Side chains at an antibody interface with a plasmid stabilization protein

The surface that the antibody covered was mostly helical. It took in one face of a helix near the target's N terminus, the strand and loop leading into it, and part of the next helix, with the C-terminal end at its edge. The target was a plasmid stabilization system family protein from the Rhizobium/Agrobacterium group, and the binder was an antibody Fv. Every structure and binding effect described here was a computational prediction, not a measurement.

Target sequence: MTRPLIIHPDAAGELNDLYDYIAERSGSDRAWSYVSAVKSFLADLCAYPERGSLRSGAVDGLRIIGFRRRLSIAFVAREGDVLVLGFFYAGRNIDAALLDQRANPTEGP

Starting design: VH: QVQLVESGGNVVQPGRSLRLSCTASGFPLFHKFIHWVRQAPDKGLEWVAIINSFLDVTFYADSVKGRFTISRDNSKDTLYLQMNSLRAEDTAVYYCAKGLSKDGSPHYMGVWGQGTTVTVSS VL: DIQMTQSPSTLSASVGDRVTITCRASQSISNNVAWYQQKPGKAPKLLIYKASTLQSGVPSRFSGSGSGTEFTLTISGLQPDDFATYYCQQARWPATFGQGTKVEIK

Binder residues carry the prefix H: for the heavy chain or L: for the light chain, and target residues carry none. Numbering runs sequentially along each chain and follows no antibody scheme. Each mutant was made from the best design so far and compared with it.

The first mutant was H:K102N, in CDR-H3, where the lysine only grazed D17. With this substitution, the modelled complex seemed more tightly bound. The asparagine packed against D20 and hydrogen-bonded to E24, while its backbone bonded to D17. Elsewhere, H:F54 gained contact with K39 and H:F59 lost contact with I6. The gain probably came from engaging an acidic stretch of helix that the lysine, despite its complementary charge, had hardly used. H:K102N was carried forward.

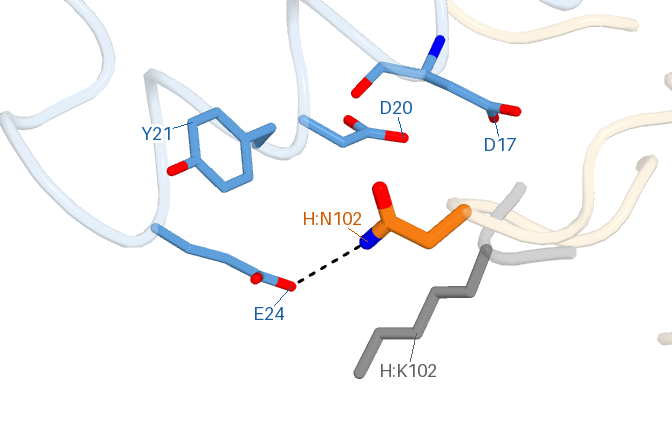
H:K102N near D17, D20, Y21 and E24, with the old side chain in gray, the new one in orange and target residues in blue. Here and below, any dashes link polar atoms that lie close in one sampled model; only those that persist from model to model count as bonds in the text.

H:N52F changed a CDR-H2 asparagine that lay in light contact with N16. The computed result was much weaker binding. The phenylalanine packed on A12 and several neighbors found new contacts, but H:F54 left Y19 and the backbone of L:W93 lost a hydrogen bond to D10. A bulky ring here seems to have made room for itself at the expense of more useful interactions.

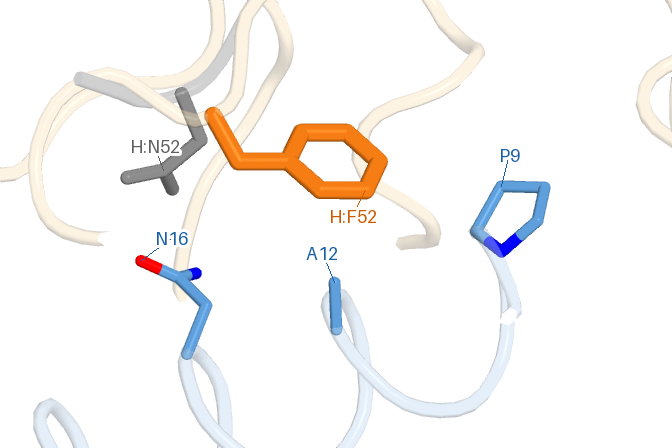
H:N52F with target residues P9, A12 and N16.

L:Q27T lay in CDR-L1, where the glutamine brushed Q101 and T106. The prediction was essentially no change in binding. The threonine rested against T106, but this contact near the target's C terminus apparently added little, and the glutamine was retained.

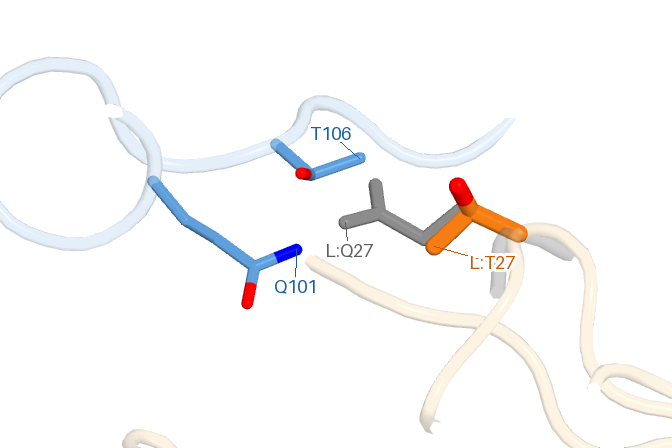
L:Q27T with target residues Q101 and T106.

H:G104E added a side chain to a CDR-H3 glycine whose backbone hydrogen-bonded to D17. With the glutamate, the predicted complex was far more loosely bound. The new residue hardly reached D17, and the backbone bonds from both H:104 and H:102 were lost. H:D103 made a backbone bond instead, with its own negative charge close to D17. Charge repulsion and the loss of glycine's conformational freedom may both have contributed.

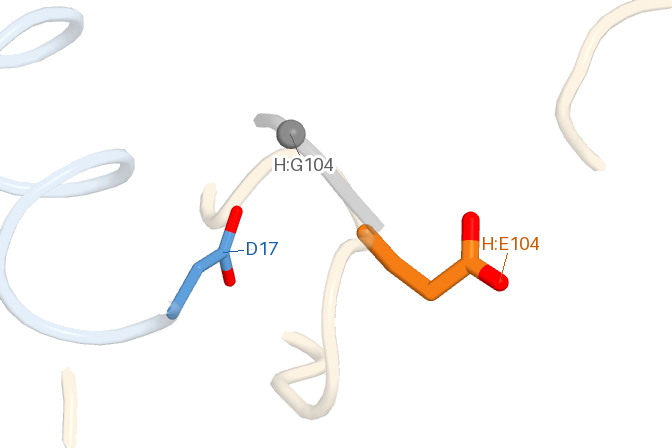
H:G104E with target residue D17.

H:F59Y added a hydroxyl to a CDR-H2 ring that sat against P9. Binding was computed to be weaker. The tyrosine kept P9, reached I6 and hydrogen-bonded to the backbone of I7, but H:F54 lost contact with K39 and L:W93 lost its bond to D10. A new hydrogen bond is not necessarily a net gain, and these losses may have outweighed it.

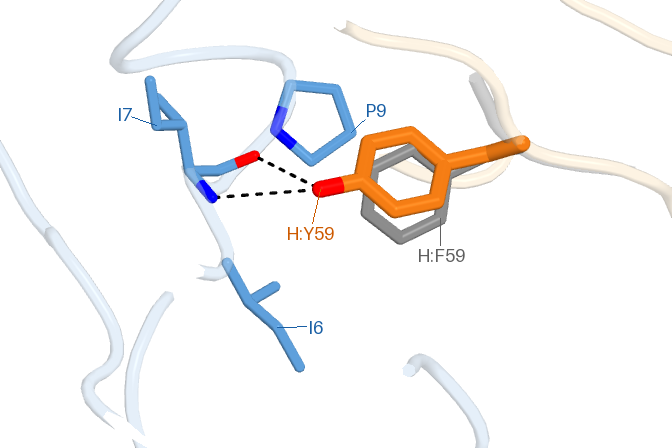
H:F59Y with target residues I6, I7 and P9.

H:F54M replaced a CDR-H2 phenylalanine that packed against Y19, W32, V35 and K39, with a backbone hydrogen bond to K39. The prediction was enhanced binding. Methionine kept that bond and the packing on Y19, W32 and V35, though it no longer packed on K39. The contacts alone did not explain the gain, but a flexible hydrophobic chain may have fitted between the helices more comfortably than a rigid ring. H:F54M joined H:K102N in the best design so far.

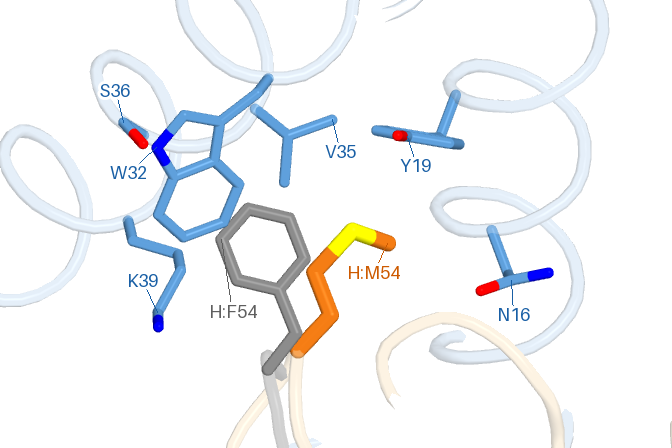
H:F54M with target residues N16, Y19, W32, V35, S36 and K39.

L:W93R altered CDR-L3, where the tryptophan lay against H8 and P9 and bonded to D10 through its backbone. With arginine, the modelled complex seemed much more loosely bound. No reliable pose emerged, so its contacts could not be read. Histidine and proline rings offer good packing to an aromatic side chain, and a flexible, charged one was plausibly a poor substitute.

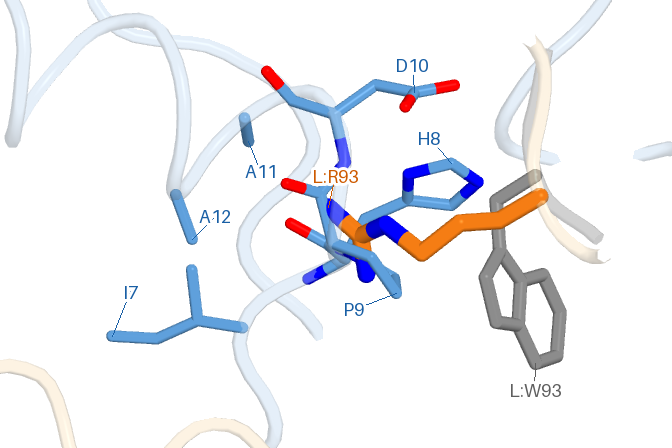
L:W93R laid onto the earlier design's pose, with target residues I7, H8, P9, D10, A11 and A12.

H:P106G removed a CDR-H3 proline that rested on G13. The calculation gave weaker binding. The glycine made no lasting contact with the target. Having no side chain, G13 leaves a shallow spot on the helix that proline can cover, and the substitution probably gave up both that fit and some stiffness in the loop.

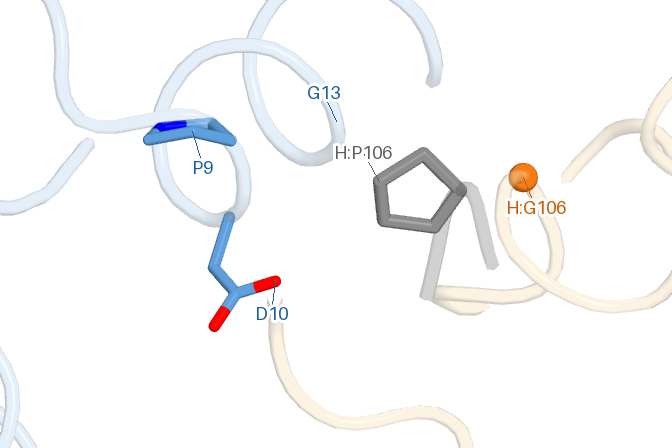
H:P106G with target residues P9, D10 and G13.

H:M54V returned to the methionine that contacted Y19, W32 and V35 and bonded to K39 through its backbone. Binding was predicted to fall sharply. The mutant could not be placed on the target with confidence. Since phenylalanine and methionine had both been accommodated, hydrophobicity alone was apparently insufficient, and the short, branched valine may have lacked the reach to span the patch.

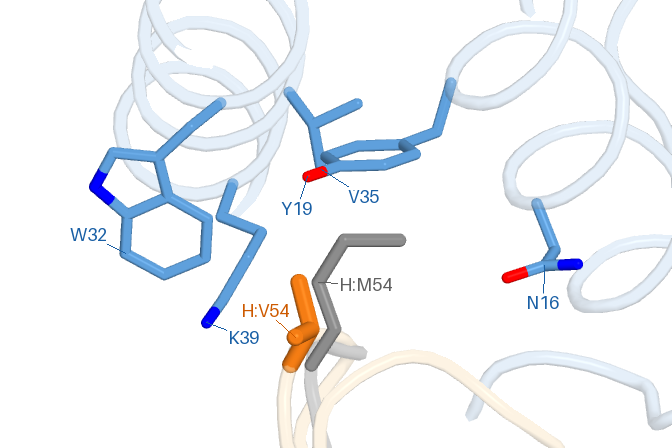
H:M54V with target residues N16, Y19, W32, V35 and K39.

H:H31V changed a CDR-H1 histidine that packed on Y19 and made a backbone hydrogen bond to N16. With valine, the complex was computed to be far more loosely bound. Both local contacts survived, but the pose shifted. H:K32 gained a salt bridge with D20, and H:M54 and H:L55 found new packing, while H:L55 left N16 and the backbone bonds from H:N102 to D17 and L:W93 to D10 disappeared. The histidine may have helped set the angle at which the whole Fv met the target.

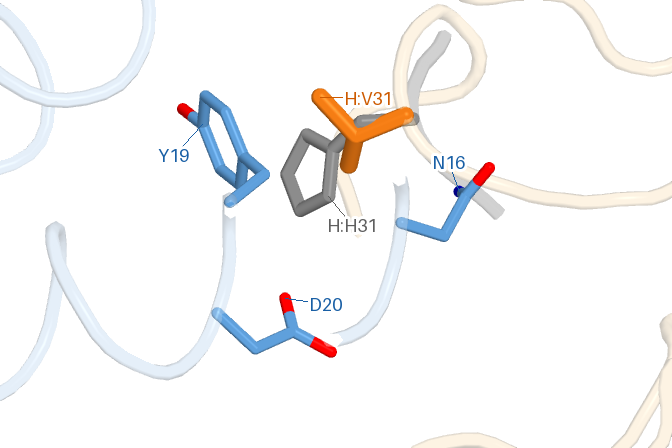
H:H31V with target residues N16, Y19 and D20.

H:H31W tested a larger ring in place of the same histidine, beside N16 and Y19. The computed outcome was much weaker binding. Tryptophan kept those contacts and reached W32, but H:M54 lost V35, H:L55 lost N16 and L:W93 again lost D10. Together, the valine and tryptophan mutants suggested that histidine's particular size and polarity let the surrounding residues seat well.

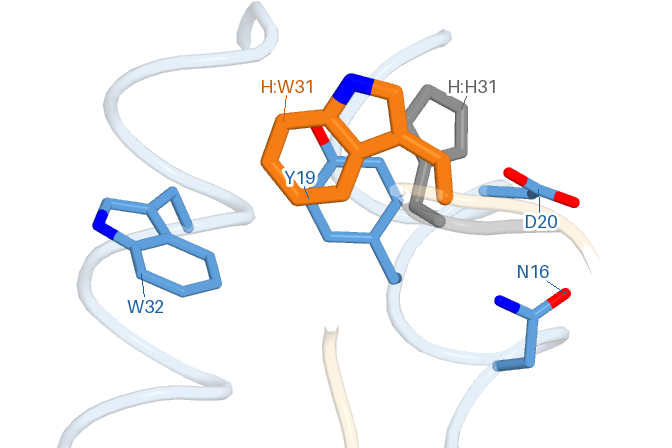
H:H31W with target residues N16, Y19, D20 and W32.

H:F33Y put a hydroxyl on the CDR-H1 ring lying over A12, G13 and N16. The prediction was greatly reduced binding. No dependable pose was found, which left the cause uncertain. A ring pressed against such small residues as A12 and G13 may have had no room for a hydroxyl, or no partner to offer it.

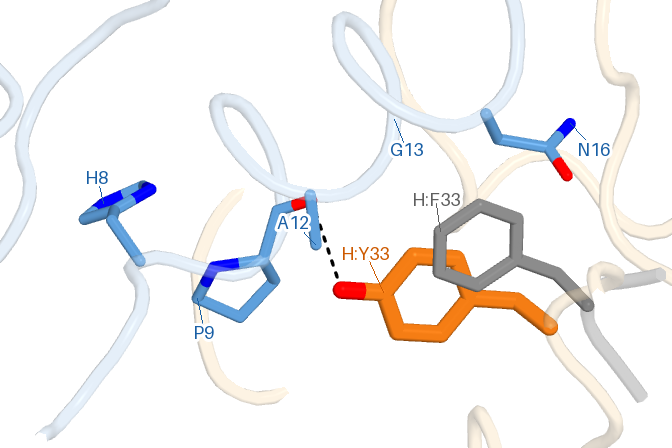
H:F33Y with target residues H8, P9, A12, G13 and N16.

H:L55I exchanged a CDR-H2 leucine, in contact with A12, L15 and N16, for its isomer. With isoleucine, the modelled complex seemed far more loosely bound. The new side chain kept L15 but traded A12 and N16 for K39. The CDR-H1 contacts rearranged, H:F33 lost N16 and H:M54 lost W32. As the volume was unchanged, the likely cause was shape, since isoleucine branches closer to the backbone.

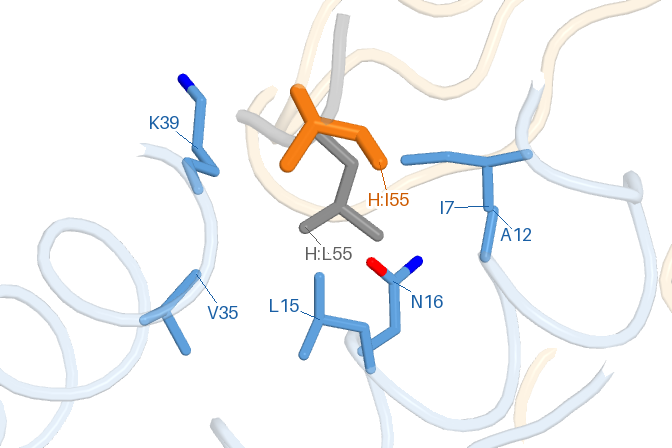
H:L55I with target residues I7, A12, L15, N16, V35 and K39.

L:W93F revisited the tryptophan that packed on H8 and P9 and had a backbone bond to D10. The calculation gave tighter binding. Phenylalanine preserved all of these contacts, so they offered no direct explanation. Considered alongside the arginine mutant, the result suggested that this site favored an aromatic ring, with the smaller one perhaps fitting more easily. L:W93F was carried forward with the earlier two substitutions.

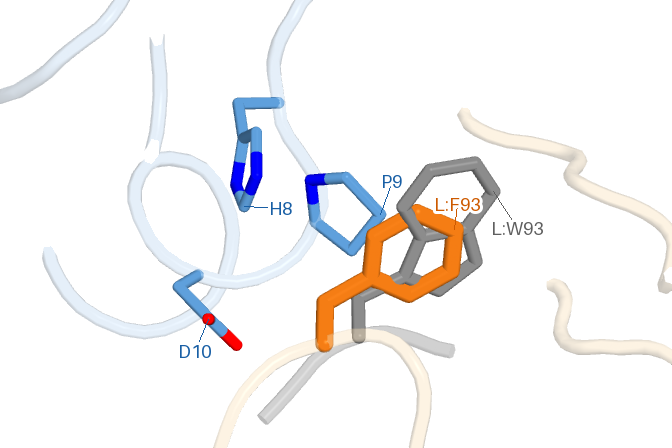
L:W93F with target residues H8, P9 and D10.

H:N102R replaced the asparagine that engaged D17, D20 and E24. Predicted binding was about the same. Arginine kept the backbone bond to D17 and the packing on D20, and formed a salt bridge with E24, but it also approached the positively charged R25. Attraction and repulsion may have roughly cancelled, and the asparagine was retained.

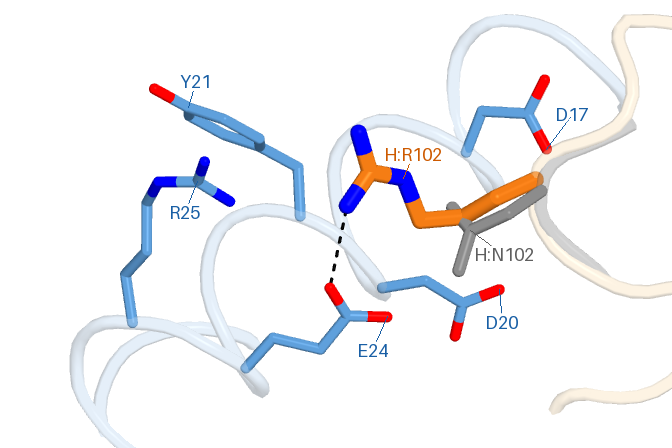
H:N102R with target residues D17, D20, Y21, E24 and R25.

The best design overall was H:K102N/H:F54M/L:W93F. It had a confidently modelled interface and was predicted to bind far better than the starting design.

Final design: VH: QVQLVESGGNVVQPGRSLRLSCTASGFPLFHKFIHWVRQAPDKGLEWVAIINSMLDVTFYADSVKGRFTISRDNSKDTLYLQMNSLRAEDTAVYYCAKGLSNDGSPHYMGVWGQGTTVTVSS VL: DIQMTQSPSTLSASVGDRVTITCRASQSISNNVAWYQQKPGKAPKLLIYKASTLQSGVPSRFSGSGSGTEFTLTISGLQPDDFATYYCQQARFPATFGQGTKVEIK

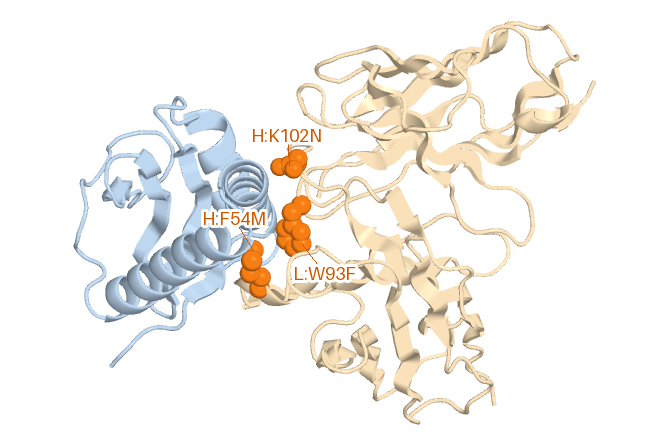
The whole final complex, with the target in pale blue, the binder in pale orange and side chains that differ from the start as orange spheres.

For this target, the predictions favored closely fitted nonpolar side chains along the first helix and between the helices. These were methionine at H:54 against Y19, W32 and V35, leucine at H:55 against A12 and L15, phenylalanine at H:33 and proline at H:106 over G13, and phenylalanines at H:59 and L:93 around P9. H:F30 on W32, the H:D56 salt bridge with K39 and the H:H107 hydrogen bond to D10 were also part of the interface, but those positions were never varied.

Along the polar side of the helix, the predictions favored histidine at H:31, asparagine at H:52 beside N16, glycine at H:104 beside D17, and asparagine or arginine at H:102 reaching E24. They disfavored hydroxyls on the rings at H:33 and H:59, beta-branched residues at H:31, H:54 and H:55, large rings at H:31 and H:52, glutamate next to D17, and arginine at L:93. New contacts were a poor guide on their own, and mutants that lost the backbone bonds to D10 or D17 were consistently predicted to bind more weakly.